The target was DnaA, the chromosomal replication initiator protein from Actinomycetota, possibly just one domain of it: MELAEIKSRWNDVLDLLERENRVAWLAFFDARLVSLNESELKLSFIDAEKLSGAHNYAQVRKDSHRHALEAAIEEIFGVSIVIITE

The starting binder was this nanobody, numbered sequentially along its chain: EVQLVESGGGLVQPGGSLRLSCAASGFTLSIAVNAWYRQAPGKGRELVAGINPNGITRYADSVKGRFTISRDNAKNTLYLQMNSLRPEDTAVYYCAAFLLDEERDIISGDYWGQGTLVTVSS

Every structure and binding change described here came from a computer prediction rather than a measurement.

The first mutant was Asn54Asp + Phe98Ile. In the nanobody, CDR2 residue Asn54 grazed the target's Asp30, while CDR3 residue Phe98 rested against the target's Arg22, Trp25 and Leu26. With these edits, predicted binding came out far weaker than for the starting design, which remained the current lead. No reliable bound arrangement emerged. A new negative charge near Asp30 may have been repelled, though the two edits' effects could not be separated.

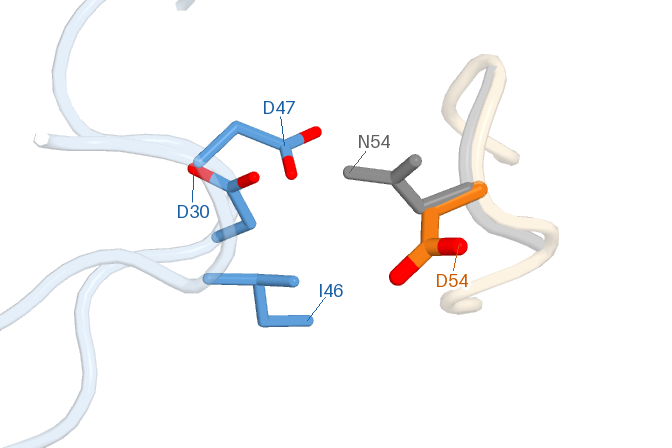
Asn54Asp is overlaid on the earlier pose, with the old side chain gray, the new one orange, and target residues Asp30, Ile46 and Asp47 blue. The close-ups each come from a single predicted structure, whose polar contacts are dashed; only those that persist from model to model count as bonds in the text.

Next came Ile56Arg + Leu100Met. Ile56 in CDR2 lay against the target's Asp30, and Leu100 in CDR3 against its Leu26. If tested, this mutant was expected to fall far behind the current lead. Its placement on the target was uncertain, so the cause stayed open. Arginine could in principle have paired with Asp30, but opposite charges help only when the geometry allows.

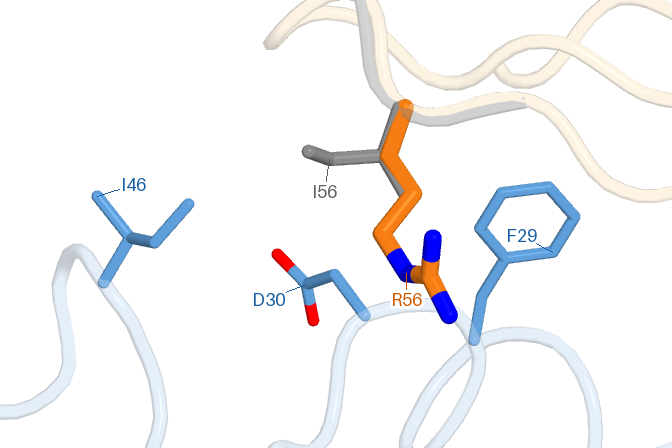
Ile56Arg is overlaid on the earlier pose beside target Phe29, Asp30 and Ile46.

Tyr59Ala + Phe98Tyr changed a CDR2 tyrosine that brushed the target's Asn11 and the ring lying on its Arg22, Trp25 and Leu26. In terms of predicted binding, this mutant was impaired. There was no trustworthy complex to inspect. Removing the tyrosine may have loosened CDR2, or the added hydroxyl may have suited the largely nonpolar patch poorly.

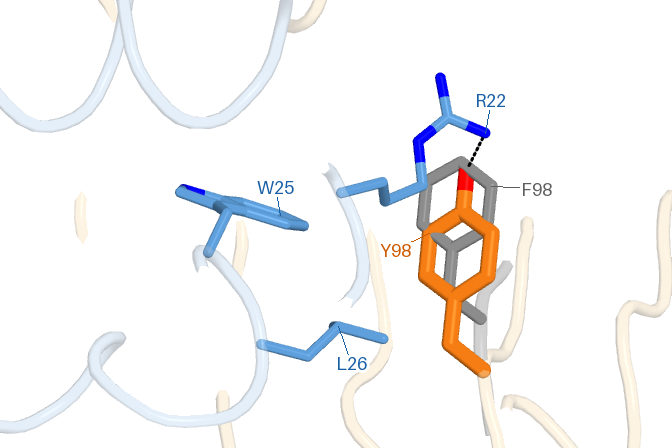
Phe98Tyr is shown with target Arg22, Trp25 and Leu26.

In Arg58Thr + Leu100Ile, the original CDR2 arginine touched the target's Leu14 and Phe29 and hydrogen-bonded to the Phe29 backbone, while the leucine met target Leu26. The pair greatly weakened modelled binding. The nanobody could not be placed with confidence. Threonine was probably too short to reproduce arginine's contacts, although the isoleucine may also have contributed.

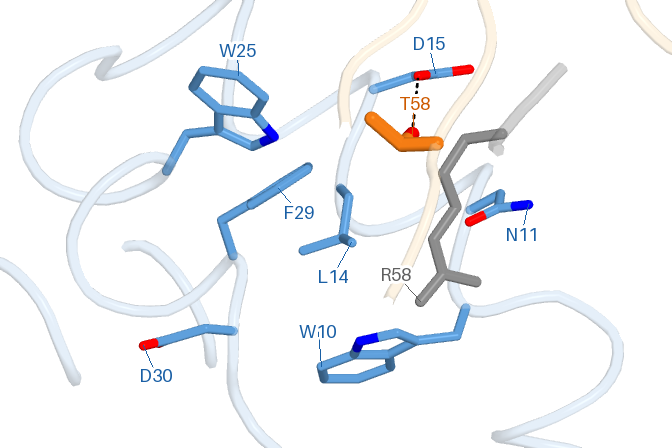
Arg58Thr is shown with target Asn11, Leu14, Trp25 and Phe29.

We then looked at Leu100His + Ile107Phe, both in CDR3. Each old side chain touched the target's Leu26, and Ile107 also reached its Arg22 and Val23. The predicted call was sharply reduced binding. No dependable arrangement appeared, but a polar ring and a bulky ring plausibly fitted this helix less well than the aliphatic side chains had.

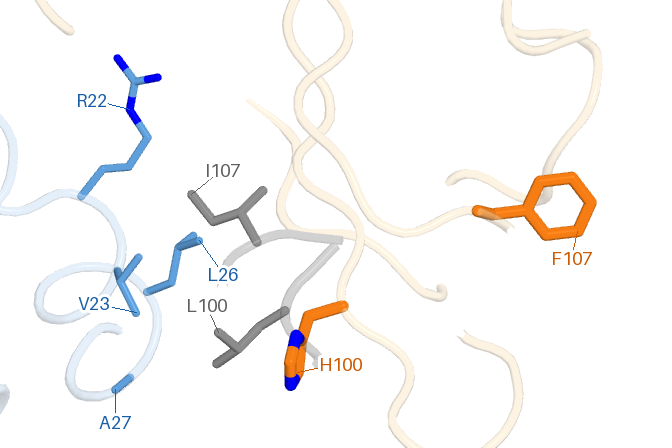
Leu100His + Ile107Phe is overlaid on the earlier pose beside target Arg22, Val23, Leu26 and Ala27.

Ile56Gly + Asp110Glu altered the isoleucine against the target's Asp30 and a CDR3 aspartate that only just reached its Arg22. With this pair, computed binding came out stronger, and the mutant became the current lead. Glu110 formed a salt bridge with Arg22, while Gly56 skimmed target Phe29, Asp30 and Ile46. Binder residues 52 to 54 gained contact with target Tyr57, although binder Phe98 left Arg22. Glutamate's extra reach may have helped, as may the room glycine gave CDR2 to settle.

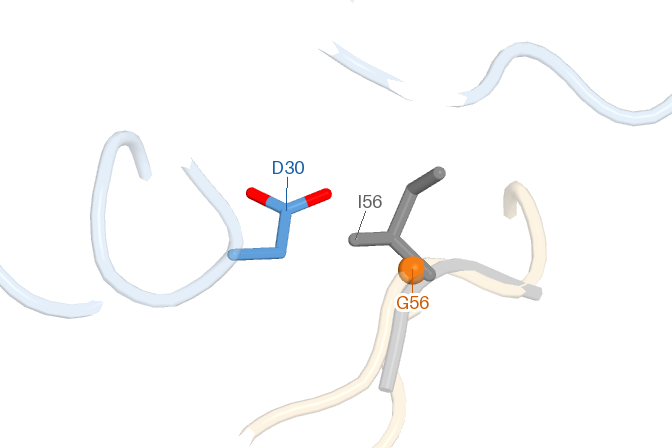
Ile56Gly is shown near target Asp30, with the old binder overlaid on the new pose.

Ile31Asp + Arg104Glu involved a CDR1 isoleucine lightly touching the target's His55 and a CDR3 arginine with no consistent partner. In a test, this mutant was expected to trail the current lead. Asp31 pressed against His55, Glu104 found no steady contact, and binder Asp105 traded packing on target His65 for a salt bridge with target Lys62. Those contacts did not explain the decline.

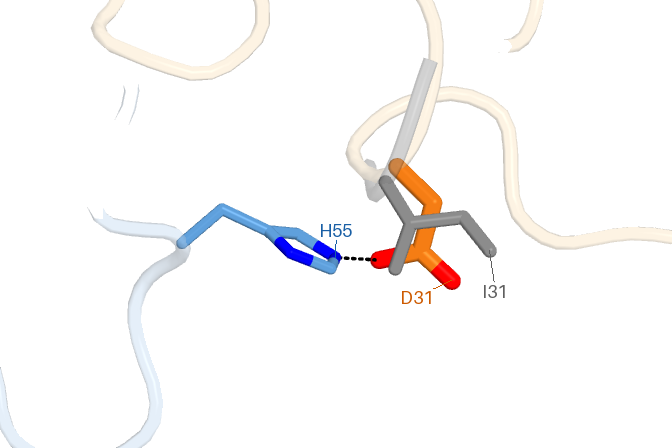
Ile31Asp is shown with target His55.

Asn52Ser + Arg104Ser changed that same unengaged arginine and a CDR2 asparagine that lay against the target's Phe29 and Tyr57 and hydrogen-bonded to its Asp30. As for predicted binding, this mutant was improved, and it took over as the current lead. Ser52 kept the bond to Asp30, while Ser104 remained unengaged. Binder Tyr59 gained a backbone hydrogen bond to target Asn11, and binder Leu100 reached target Ala27 and Tyr57, though some other contacts disappeared. The smaller residue at 52 possibly allowed a better fit, but neither edit was tried alone.

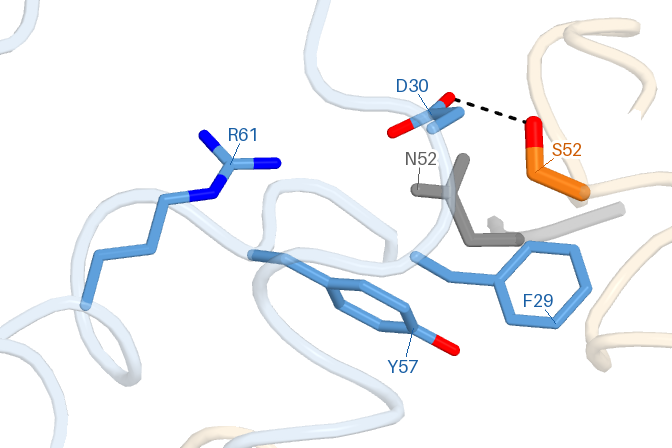
Asn52Ser is shown with target Phe29, Asp30, Tyr57 and Arg61.

For Ile31Asn + Leu100Ile, the isoleucine at 31 by then rested on the target's His55, and Leu100 sat among its Val23, Leu26, Ala27, Tyr57 and Val60. These edits weakened predicted binding. Asn31 still met His55, and Ile100 kept its neighbours except Ala27. Isoleucine branches closer to the backbone than leucine, so it may have filled this hydrophobic patch less fully.

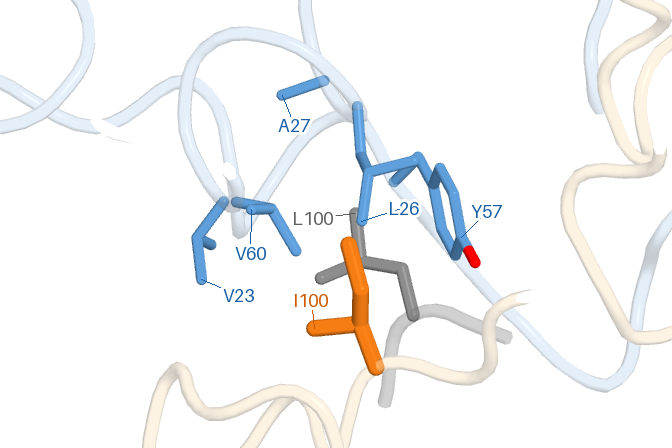
Leu100Ile is shown with target Val23, Leu26, Ala27, Tyr57 and Val60.

We turned to Phe98Ile + Leu99Glu in CDR3, where Phe98 touched the target's Trp25 and Leu26 and Leu99 had no lasting contact. The predicted call was enhanced binding, and both edits joined the current lead. Ile98 touched only Leu26, and Glu99 had no steady partner, so the contacts offered no clear explanation. Phe98Ile had also appeared in the first mutant, a reminder that a pair's outcome need not apply to each member.

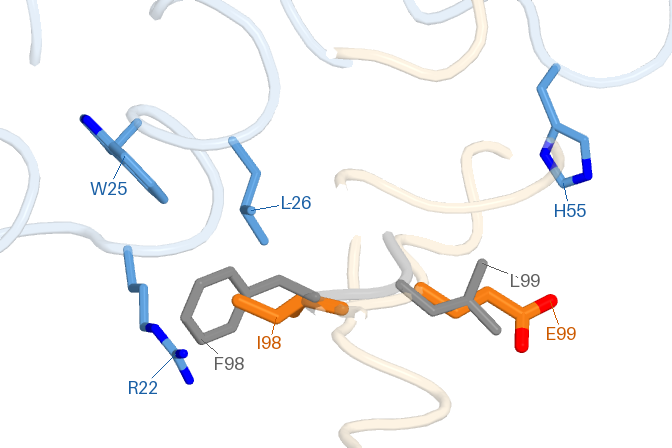
Phe98Ile + Leu99Glu is shown with target Arg22, Trp25, Leu26 and His55.

Asn54Ser + Glu110Tyr replaced an asparagine now nestled against the target's Ile46, Ala48 and Leu51, and the glutamate paired with its Arg22. With these edits, modelled binding came out far weaker than for the current lead. No convincing complex was found. Tyrosine lacked the charge for a salt bridge, and serine offered less surface for packing, so either could have been responsible.

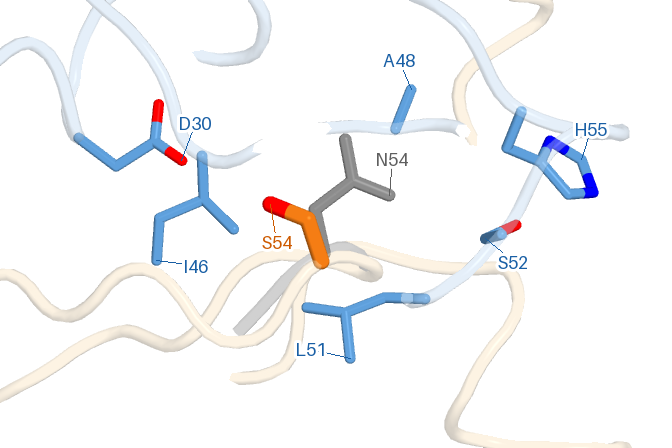
Asn54Ser is overlaid on the earlier pose beside target Asp30, Ile46, Ala48 and Leu51.

Ser52Arg + Asn54Phe enlarged the serine bonded to the target's Asp30 and the asparagine against its Ile46, Ala48 and Leu51. If tested, the mutant was predicted to finish far behind the current lead. Arg52 made salt bridges with target Asp30 and Asp47 but approached the like charge of target Arg61, and Phe54 retained only Leu51. Binder Pro53 lost target Tyr57, and binder Arg58 lost its bond to the target's Phe29 backbone. The added bulk seemed to disrupt more than the new bridges repaid.

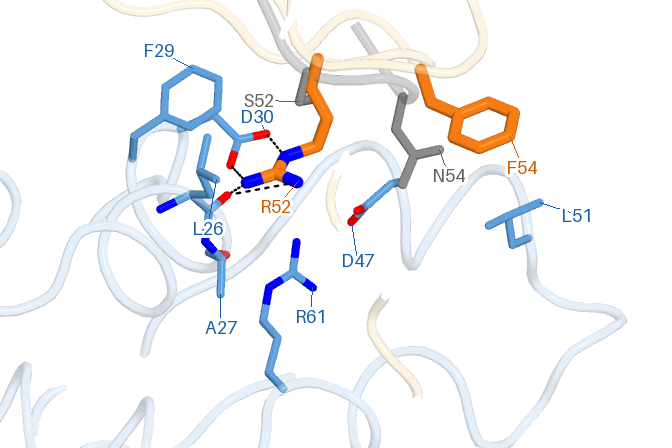
Ser52Arg + Asn54Phe is shown with target Phe29, Asp30, Asp47, Leu51 and Arg61.

In Ser52Asn + Tyr59Asn, the serine had engaged the target's Phe29 and Asp30, and the tyrosine's backbone had bonded to target Asn11. Binding-wise, the mutant was predicted to be severely impaired. Asn52 kept the Asp30 bond, but Asn59 merely brushed Asn11, and binder Leu100 lost target Leu26 and Ala27. This partly reversed the changes seen when serine arrived, suggesting that position 52 influenced how CDR3 sat.

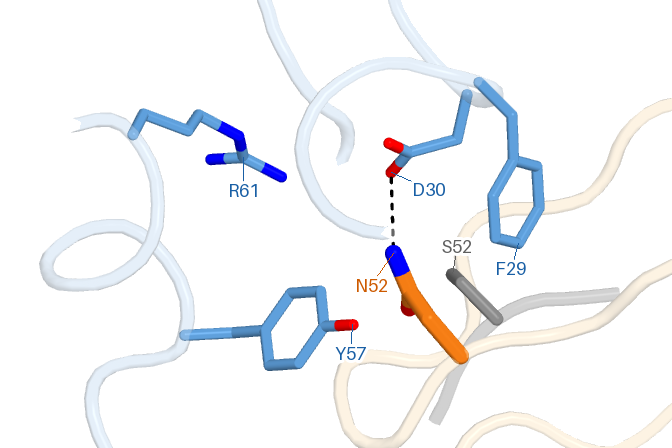
Ser52Asn is shown with target Phe29, Asp30, Tyr57 and Arg61.

Tyr59Leu + Glu102Leu changed the tyrosine beside the target's Asn11 and a CDR3 glutamate that touched and hydrogen-bonded to its His55. The pair weakened computed binding. Leu59 preserved the backbone bond, while Leu102 lay against target Asn56, Tyr57 and Val60 instead of His55. Binder Asn54 and Leu100 also lost target Ile46 and Ala27, respectively. The new nonpolar contacts apparently did not compensate for these losses.

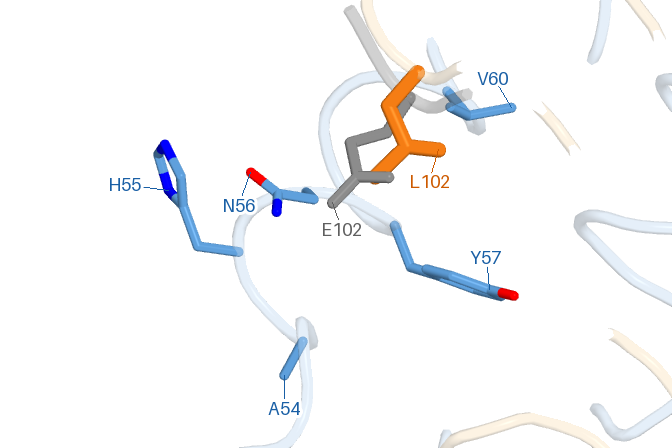
Glu102Leu is shown with target His55, Asn56, Tyr57 and Val60.

We also examined Ile98Phe + Glu110Asp, which restored two starting residues. Ile98 had touched the target's Leu26, and Glu110 had paired with its Arg22. The predicted call was much reduced binding. Phe98 spread across target Arg22, Trp25 and Leu26, Asp110 kept the salt bridge, and binder Glu102 lost its packing against target His55. The contacts hardly accounted for so large a drop, but its direction agreed with the mutants that had brought Ile98 and Glu110 into the current lead.

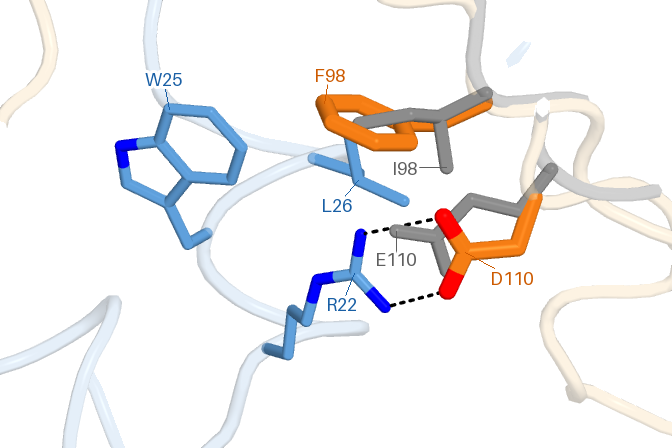
Ile98Phe + Glu110Asp is shown with target Arg22, Trp25 and Leu26.

Pro53Thr + Ile106Glu replaced a CDR2 proline lying against the target's His55 and Tyr57, and a CDR3 isoleucine without a regular partner. With these edits, predicted binding came out weaker than for the current lead. Thr53 kept both neighbours and bonded to the His55 backbone, while Glu106 grazed target Val23. However, binder Glu102 lost its bond to His55, and binder Leu100 lost target Ala27. Proline's rigidity may have helped organize this region.

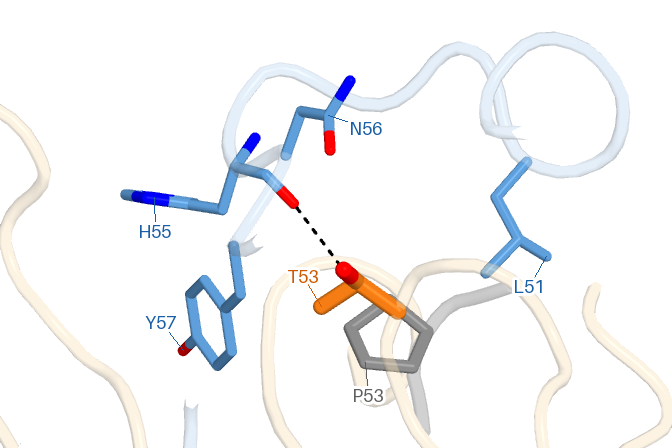
Pro53Thr is shown with target Leu51, His55, Asn56 and Tyr57.

Leu100Ala + Ile107Met changed the leucine amid the target's Val23, Leu26, Ala27, Tyr57 and Val60, and the isoleucine on its Arg22 and Leu26. Put to a test, this mutant was expected to land far behind the current lead. Ala100 made only glancing contacts, Met107 lay on Val23 and Leu26, and packing was lost as far away as binder Ile31, Leu47 and Ser52. Alanine probably left the hydrophobic patch underfilled, although methionine's share was unknown.

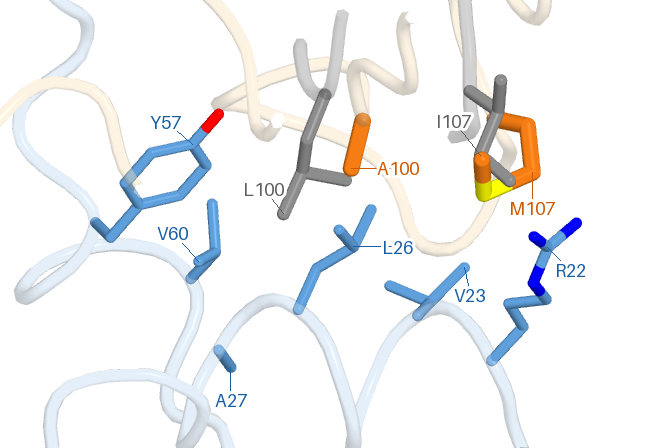
Leu100Ala + Ile107Met is shown with target Arg22, Val23, Leu26, Ala27, Tyr57 and Val60.

The best design overall carried Asn52Ser + Ile56Gly + Phe98Ile + Leu99Glu + Arg104Ser + Asp110Glu. It had a confidently modelled interface and was predicted to bind far better than the starting nanobody.

Its sequence was: EVQLVESGGGLVQPGGSLRLSCAASGFTLSIAVNAWYRQAPGKGRELVAGISPNGGTRYADSVKGRFTISRDNAKNTLYLQMNSLRPEDTAVYYCAAIELDEESDIISGEYWGQGTLVTVSS

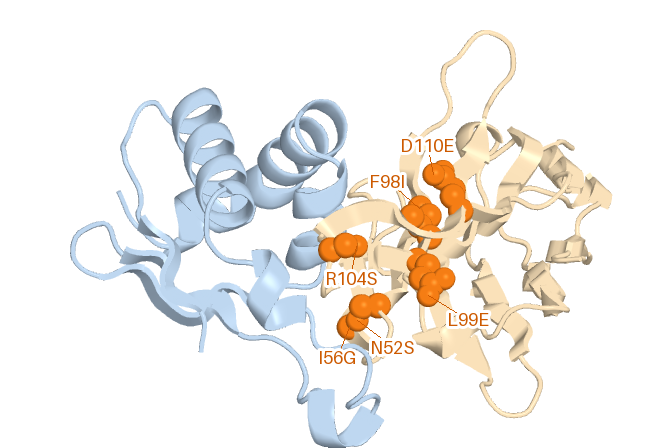
The whole final complex is shown with the target pale blue, the binder pale orange, and side chains that differ from the start as orange spheres.

So what did this target want from a binder? The predictions favored aliphatic CDR3 side chains around the target's Leu26: isoleucines at 98 and 107, and a leucine at 100 that also reached target Val23, Ala27, Tyr57 and Val60. Every mutant that replaced Leu100 fared worse. Around that patch they favored glutamate at 110 for the target's Arg22, and glutamate at 102 for its His55.

In CDR2, they favored compact residues: Ser52 bonding to target Asp30, Pro53 against target His55 and Tyr57, Asn54 against target Ile46, Ala48 and Leu51, and glycine at 56. The long Arg58 reached the backbone of target Phe29 and Ala31, while Tyr59 met target Asn11. The binder's Val33, Tyr37, Leu47, Asp61 and Asp105 also made contacts but were never varied.

Because edits always came in pairs, these preferences remained inferences. Taken together, the predictions argued against bulky residues at 52, 54 and 56, against reshaping or shrinking Leu100, against returning an aromatic ring to 98, and against giving up the long acidic side chain at 110.